Interviewer: The target is a bacterial HPt domain-containing protein: MEWVDRKVLQQLAEDIGPDMLPVVIAVFIEEVGEQLSQLRPLYEQGEWEALARVAHSMKSSCGSYGAMTSYQQVMALEMASKQADVAEAERQLQLLEASLPQVLAFLTDYQ

The starting antibody Fv, numbered sequentially along each chain (H: heavy, L: light), is: VH: QVQLQESGPGLVKPSETLSLTCSISGVSVSAVTWSWIRQSPGKGLEWIGYINPRGSPLYNPSLKSRLTISVDTSKNQFSLKITSVTAADTAVYYCASRSFGIPGTFAYWGQGTPVTVSS VL: EIVLTQSPATLSVSPGGRASLSCRASQSIGKALSWYQQKPGQAPRLVIYGASKRATDISPRFSGSRSGTDFNLTISRMQSGDFAVYFCQQSLILPYTFGQGTKLEIK

This is the structural model for those sequences.
């Protein structure tokens, strides 16, 4: 399974300059890692509006870096949170807890 | 030069609150993420939590319900409180920070302050 | 939580010798691993980050390497100041976690 679309990363490197790619990847890893750790507590506290806002931000980040599986999962989590759909929100959260670490690990290896 | 210095009481009674402060010089407390890390014979090095430049804390889940990390920008300090302490909280406590552009890597450390929990 | 397992617990090396310390992660962490040196009474000091990159002012005698989830710190031509406890630390997934340490002592 490919966690990150390499063509998206290649285009990003061309857009910003290859020297900047490691810098923006480091920012992504730190920011998305922080956001991932926020999801489970917000879900457990029933903070649906906050959960939707964090998922929305993560959706933009995942799309920009080619993490399309995670993109679809955070999009579904955002929608479930807006509807206060407890079962669907937990299902997507479990999927993200499995997928996002793989995305982050892949990006630490990407040149 | 970035310098960090922990301060607080070295002895705390069981069930009371451990309260520590990290004083920062050479950079604004709002510039980067700041962490608390402790070291004990029983658990070795343990990351406690951090506070980001926006003033939002994140805690190690193993300690979460007992922790408060906060920032005082006027004094250029950040602090740690652990409530309901036990002997398991006896450790040397460090404040620490990352290098620019290298997340989660601790390049700057305070000297460390020993805290003993004893009746 | 990501567990880091260090081996050996204690390693004895003669001055001038070569040490190899191991750290294994319980799951993939990419290159998000750092090594710290700690001498008695002192805070840890960053030696290696990103699995293989030396921190500022660290001798080229220190090198880090990775194979999958297995990480190594190698110290060549051991000097008196290199005998210390060494910790690995992962920075991919919160909470950040440390290995239990390897004590590197004079043979």
């Amino acid at each position: 399974m490919e966690w990150v679309d390499r063509k998206v990363l290649q285009q990003l490197a061309e857009d910003i300059g290859p020297d900047m790619l490691p810098v923006v990847i480091a920012v992504f890893i730190e920011e998305v890692g922080e956001q991932l750790s926020q999801l489970r507590p917000l879900y457990e506290q029933g903070e649906w509006e906050a959960l939707a806002r964090v998922a929305h931000s993560m959706k933009s980040s995942c799309g920009s870096y080619g993490a399309m599986t995670s993109y679809q999962q955070v999009m579904a989590l955002e929608m479930a949170s807006k509807q206060a759909d407890v079962a669907e929100a937990e299902r997507q959260l479990q999927l993200l807890e499995a997928s996002l670490p793989q995305v982050l690990a892949f990006l630490t290896d990407y040149q | 030069q970035v310098q960090l210095q922990e301060s607080g009481p070295g002895l705390v009674k069981p069930s009371e609150t451990l309260s520590l402060t990290c004083s920062i010089s050479g950079v604004s407390v709002s510039a980067v993420t700041w962490s608390w890390i402790r070291q004990s014979p029983g658990k070795g090095l343990e990351w406690i939590g951090y506070i980001n430049p926006r003033g939002s804390p994140l805690y190690n889940p193993s300690l979460k319900s007992r922790l408060t990390i906060s920032v005082d920008t006027s004094k250029n300090q950040f602090s740690l409180k652990i409530t309901s302490v036990t002997a398991a909280d006896t450790a040397v406590y460090y404040c620490a920070s990352r290098s620019f552009g290298i997340p989660g890597t601790f390049a700057y450390w305070g000297q460390g302050t020993p805290v003993t929990v004893s009746s | 939580e990501i567990v880091l397992t260090q081996s050996p617990a204690t390693l004895s090396v003669s001055p001038g010798g070569r040490a190899s310390l191991s750290c294994r992660a319980s799951q993939s962490i990419g290159k998000a691993l750092s090594w710290y040196q700690q001498k008695p009474g002192q805070a840890p000091r960053l030696v290696i980050y990103g699995a293989s990159k030396r921190a500022t002012d660290i001798s080229p005698r220190f090198s880090g390497s990775r194979s999958g989830t297995d990480f190594n710190l190698t110290i060549s031509r051991m000097q008196s100041g290199d005998f210390a406890v060494y910790f690995c630390q992962q920075s991919l997934i919160l909470p950040y976690t440390f290995g239990q340490g390897t004590k590197l002592e004079i043979k």

Designer: Every effect described here comes from a computed score of a predicted interface, so neither structures nor outcomes are measured.

Interviewer: What happens with H:Y50N in CDR-H2, plus L:L92W and L:I93F in CDR-L3?

Designer: Predicted affinity is much lower. Originally, H:Y50 grazes target E34, L:L92 rests against target L104 and A105, and L:I93 meets target P101. The variant has no reliable placement, so its contacts are unknown. Two aromatic rings may crowd that nonpolar patch, but the starting sequence remains our working design.

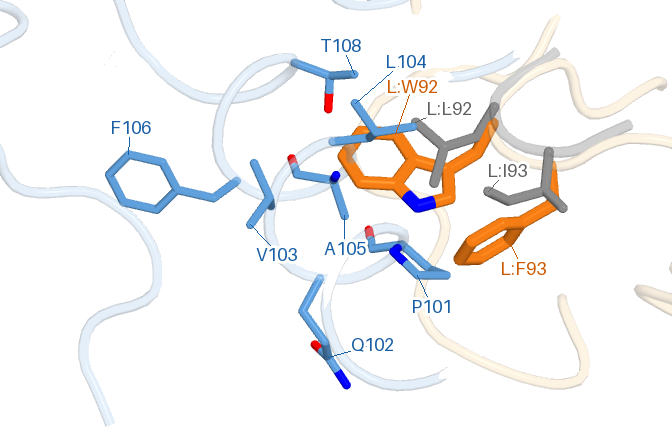
L:L92W and L:I93F are overlaid on the earlier pose near target P101, L104 and A105, with old side chains gray, new ones orange and the target blue. These views use one predicted model apiece and draw its polar contacts as dashes; some don't hold up in repeat predictions, and the text doesn't count them.

Interviewer: And H:F100L in CDR-H3 with L:I93L?

Designer: The pair is predicted to stabilize the complex, and both swaps enter the working design. Neither residue at H:100 touches the target consistently, while L:L93 lies against target P101 just as isoleucine does. Leucine may fit the proline ring better, but the contacts don't explain the gain.

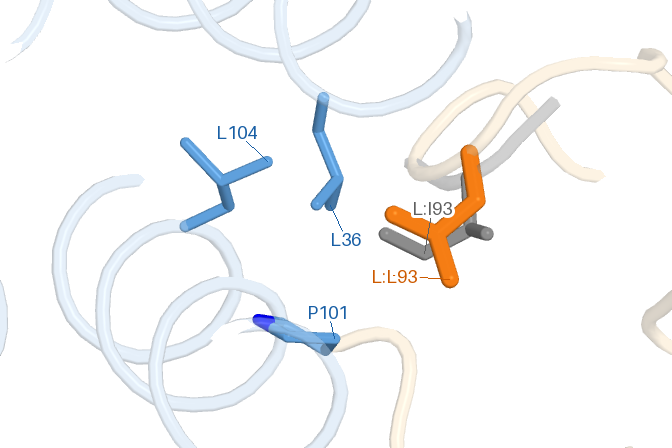
L:I93L is shown with target L36, P101 and L104.

Interviewer: What about H:R54E in CDR-H2 and L:I29E in CDR-L1?

Designer: Predicted affinity falls steeply, so neither stays. H:R54 forms a salt bridge with target E34, whereas glutamate makes no lasting contact and brings the same charge as its former partner. L:29 only brushes target A105 and T108 either way, though a charge there could disturb the loop's own packing.

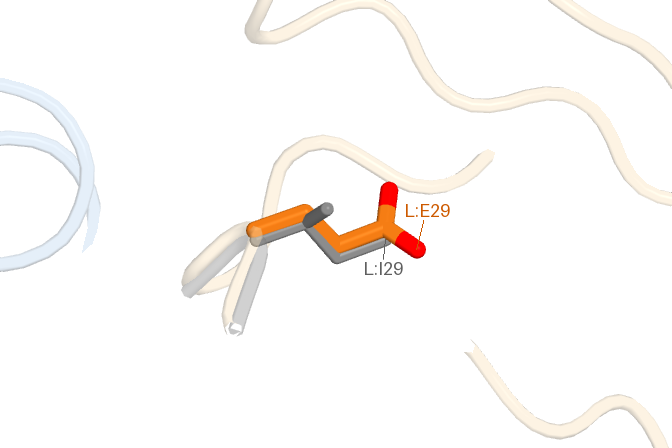
L:I29E is shown with no target residue near enough to draw.

Interviewer: Suppose we combine H:Y50S, H:R54G and, in CDR-L3, L:L94F.

Designer: That is predicted to destabilize the complex severely. In the working design, H:Y50 leans on target E34 and hydrogen bonds to it, alongside the H:R54 salt bridge. Serine and glycine lose all of that, presumably for lack of reach. L:94 also shifts from target E34 and S37 to G33 and E34. We keep none of them.

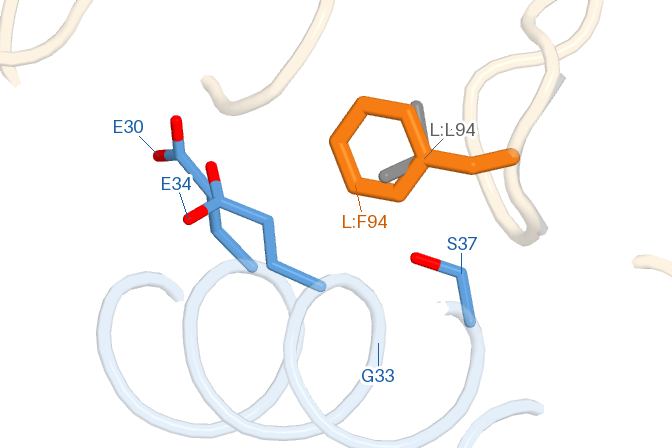
L:L94F appears beside target E30, G33, E34 and S37.

Interviewer: How do H:Y50F, H:R54E and the CDR-L1 swap L:S28K fare?

Designer: Predicted affinity is lower, and the working design stands. Phenylalanine still presses against target E34 but lacks the hydroxyl for the hydrogen bond, and H:E54 again gives up the salt bridge. L:S28 skims target A105, and lysine adds only a glancing touch on Q102. Retaining the ring may soften the loss, though the accompanying swaps differ too.

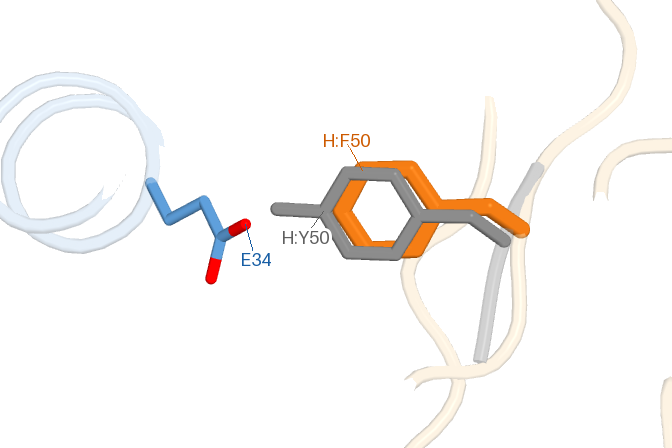
H:Y50F is drawn with target E34.

Interviewer: What does H:Y50D do alongside L:G30D in CDR-L1?

Designer: It gives a far lower predicted affinity, and both are dropped. There is no dependable pose to inspect. However, H:Y50 bonds to target E34 and L:G30 sits close to target A105, T108 and D109, so each aspartate would approach another acid. Repulsion is a reasonable guess.

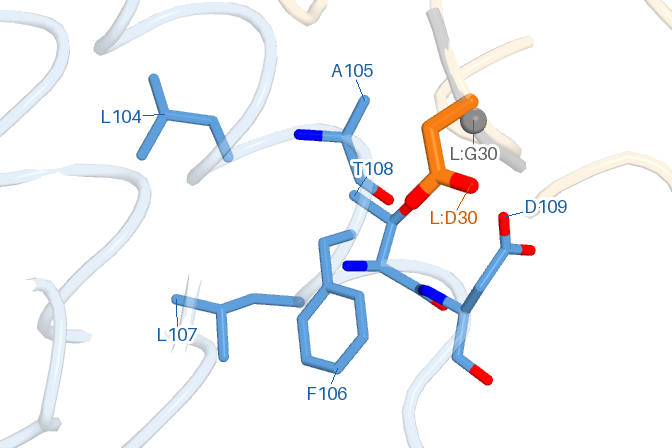
L:G30D is superimposed on the earlier pose near target A105, T108 and D109.

Interviewer: Take L:Q27L in CDR-L1 with L:L92R.

Designer: The complex is predicted to be strongly destabilized, so we leave both behind. L:Q27 hardly reaches target P101, while L:L92 sits against target L104 and A105. The variant's placement is uncertain, but those nonpolar residues offer nothing to compensate arginine's charge.

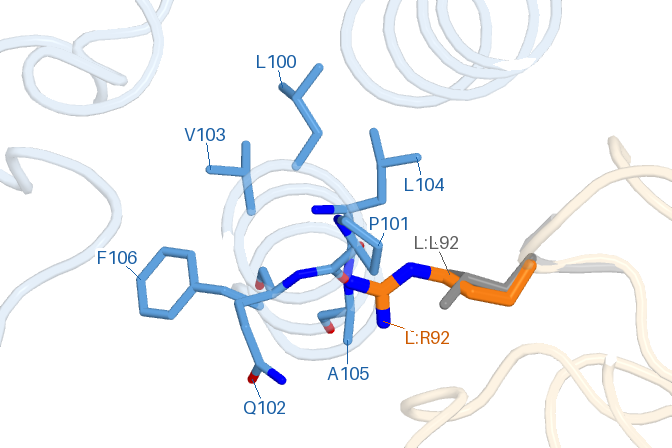
L:L92R is laid onto the earlier pose beside target P101, L104 and A105.

Interviewer: What about H:T33S, H:L58I and H:P103F, one in each heavy-chain CDR?

Designer: Predicted affinity is higher, and all three join the working design. In CDR-H1, H:S33 hydrogen bonds to target E30, which threonine only grazes. In CDR-H2, H:I58 preserves the packing against target E34. In CDR-H3, proline contacts target A26 and E30, while H:F103 spans A26, I29 and T108. Both the new bond and the broader nonpolar coverage could help, and their shares can't be separated.

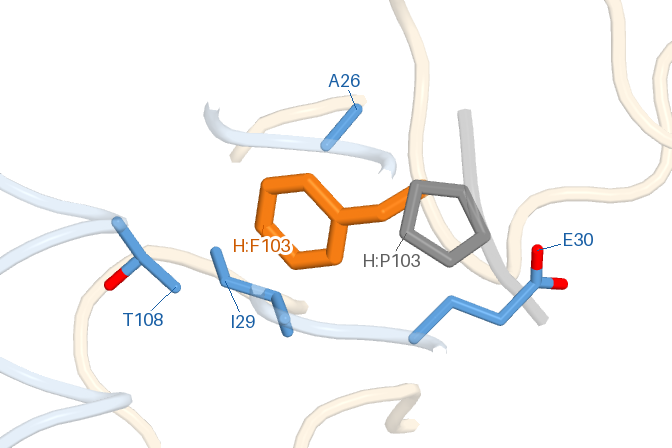
H:P103F is shown among target A26, I29, E30 and T108.

Interviewer: And the neighbouring swaps L:L92I and L:L93S?

Designer: Predicted affinity drops sharply, with no trustworthy pose, so the leucines stay. Together they cover target P101, L104 and A105. Isoleucine branches nearer the backbone and may fit differently, while serine offers little nonpolar surface to the proline. Either could be responsible.

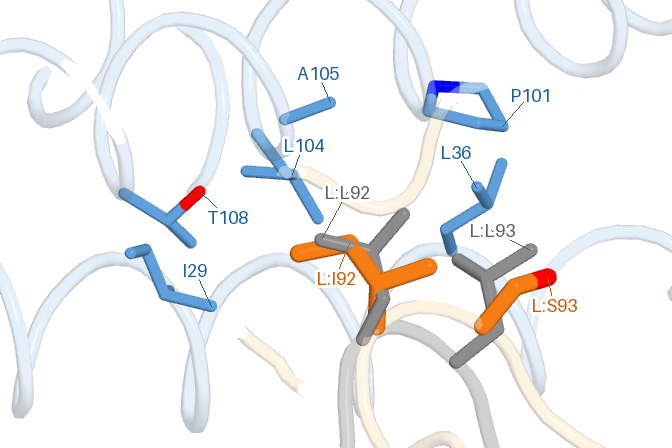
L:L92I and L:L93S are drawn near target P101, L104 and A105.

Interviewer: How about H:I58M with L:L92Y?

Designer: A large destabilization is predicted, and neither is carried forward. H:I58 rests on target E34 and L:L92 on target L104 and A105, but their replacements can't be placed with confidence. Like the earlier tryptophan, tyrosine may be the wrong shape for leucine's spot, although methionine could contribute.

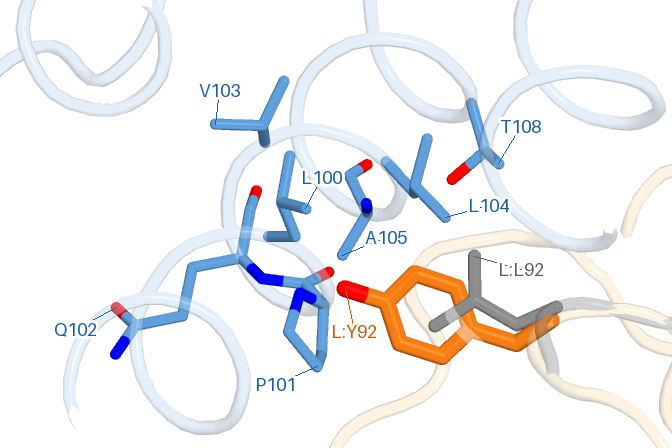
L:L92Y is overlaid on the earlier pose near target P101, L104 and A105.

Interviewer: What comes of H:I58L and H:F103Y?

Designer: Predicted affinity is essentially unchanged, so the working design stays put. Leucine meets target E34 as isoleucine does. Tyrosine keeps target A26 and I29 while trading T108 for E30, and L:L94 loses touch with target S37. Both positions seem to tolerate a close relative, unless opposing effects cancel.

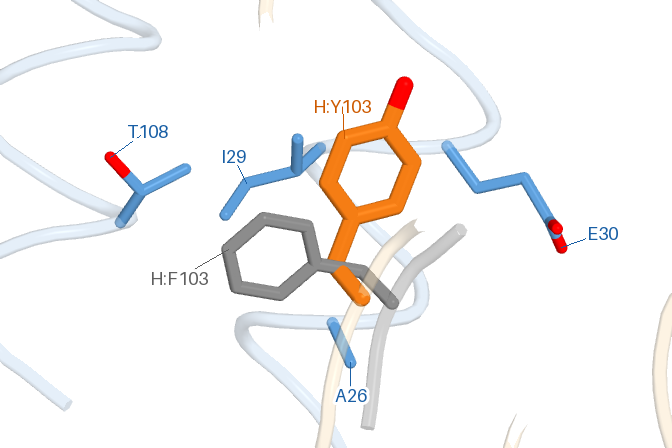
H:F103Y appears with target A26, I29, E30 and T108.

Interviewer: Consider H:Y50K, H:F103E and, in CDR-L1, L:K31Y.

Designer: This variant has much lower predicted affinity and is set aside. It disturbs three sites: H:Y50's bond to target E34, H:F103's packing against target A26, I29 and T108, and L:K31, which lies on target D109 and bonds through the backbone to T108. No reliable pose emerges. Lysine at H:50 might complement E34, but glutamate at H:103 would near target E30, and L:31 loses a positive charge beside an acid.

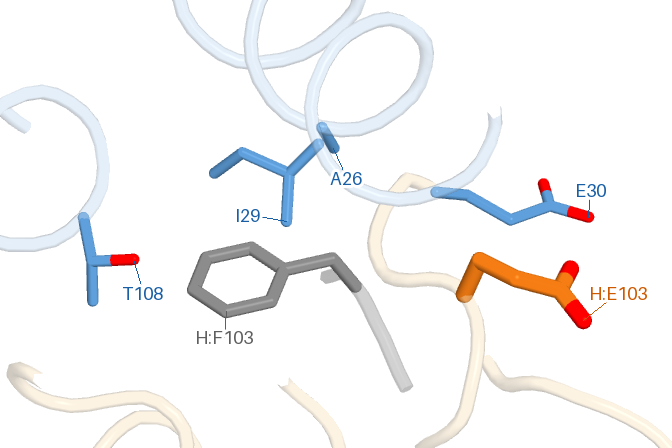
H:F103E is superimposed on the earlier pose near target A26, I29, E30 and T108.

Interviewer: What about H:R54H with the CDR-L3 swaps L:L92M and L:Y96K?

Designer: They are predicted to destabilize the complex greatly, and none stays. H:R54 bridges to target E31 and E34 at this stage, while the shorter, mostly neutral histidine holds neither. L:96 loses its faint touch on target E30. Methionine keeps target L104 and A105 and adds P101, and H:F103 picks up target E30, so extra packing alone doesn't secure a better result.

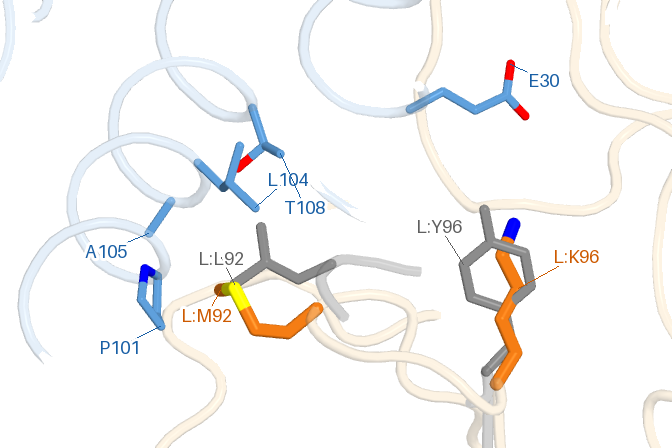
L:L92M and L:Y96K are shown with target E30, P101, L104 and A105.

Interviewer: And H:S99D, H:G101L and H:T105A, all in CDR-H3?

Designer: Predicted affinity rises, and the working design takes all three. H:G101 only skirts target P22, V23 and A26, whereas leucine settles against V23, a natural hydrophobic pairing. H:99 and H:105 have no stable target contact before or after, but may reshape the loop. H:L100 now reaches target E30, and H:F103 leaves target A26 and I29 for Q111. The gain comes even though H:R54 loses its salt bridge to target E34.

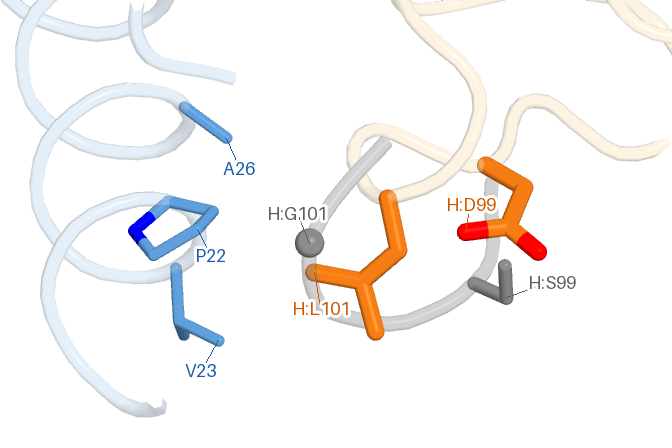
H:G101L and H:S99D are drawn with target P22, V23 and A26.

Interviewer: What happens with H:L101Q and L:L94I?

Designer: Predicted affinity stays about level, and we keep the working design. Glutamine only brushes target V23 and A26, while L:I94 retains leucine's contacts with target E34 and S37. That suggests close packing on V23 isn't, by itself, the source of the preceding gain.

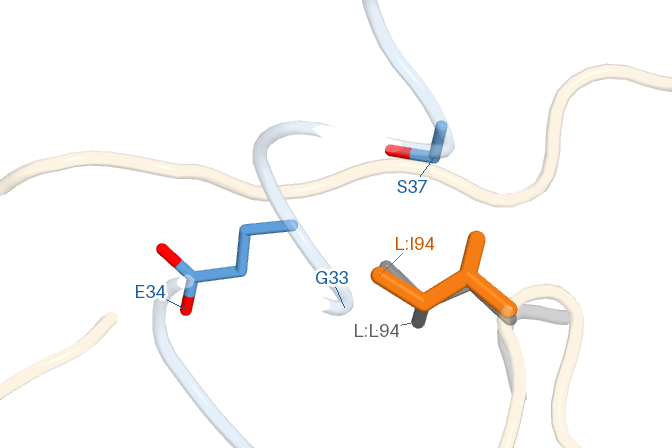
L:L94I is shown beside target G33, E34 and S37.

Interviewer: Which design comes out best overall?

Designer: The one carrying H:T33S, H:L58I, H:S99D, H:F100L, H:G101L, H:P103F, H:T105A and L:I93L. Its interface is modelled with confidence, and its predicted affinity is far higher than at the start.

Its sequence is: VH: QVQLQESGPGLVKPSETLSLTCSISGVSVSAVSWSWIRQSPGKGLEWIGYINPRGSPIYNPSLKSRLTISVDTSKNQFSLKITSVTAADTAVYYCASRDLLIFGAFAYWGQGTPVTVSS VL: EIVLTQSPATLSVSPGGRASLSCRASQSIGKALSWYQQKPGQAPRLVIYGASKRATDISPRFSGSRSGTDFNLTISRMQSGDFAVYFCQQSLLLPYTFGQGTKLEIK

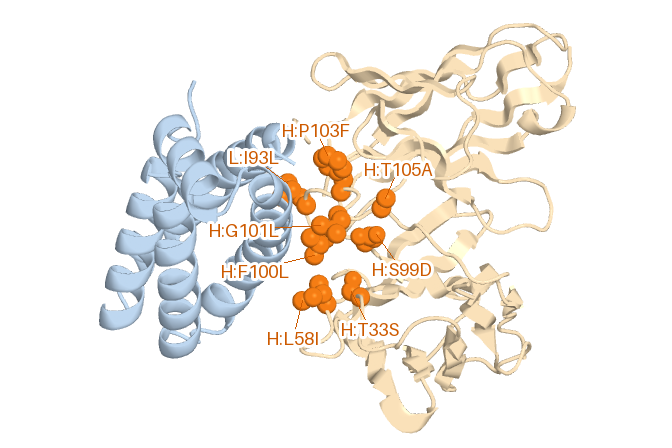
The whole final complex shows the target in pale blue and the binder in pale orange, with side chains that differ from the start as orange spheres.

Interviewer: So what does this target want from a binder?

Designer: The predictions favor polar partners for its acids. H:Y50 supplies a ring and a hydrogen bond to target E34, H:R98 forms a salt bridge with target E30, and framework residue L:R66 forms one with target D109, beside L:K31 at T108 and D109. Every variant replacing H:Y50 or H:R54 fares worse, always with other swaps present, though the H:R54 bridge is absent from the best design.

They also favor moderately sized nonpolar side chains: L:L92 on target L104 and A105, L:L93 on target P101, and leucine or isoleucine at H:58 and L:94 around target E34. No variant replacing L:L92 keeps its predicted affinity. CDR-H3 looks more adaptable, with H:L100 on target V27 and E30 and backbone-bonded to Q111, H:L101 on target V23, and an aromatic at H:103.

Since the swaps all come in groups, the warnings are inferences: avoid acids facing target E30, E34 or D109, stripping E34 of its partners, and bulky rings or charges against the patch formed by target P101, L104 and A105.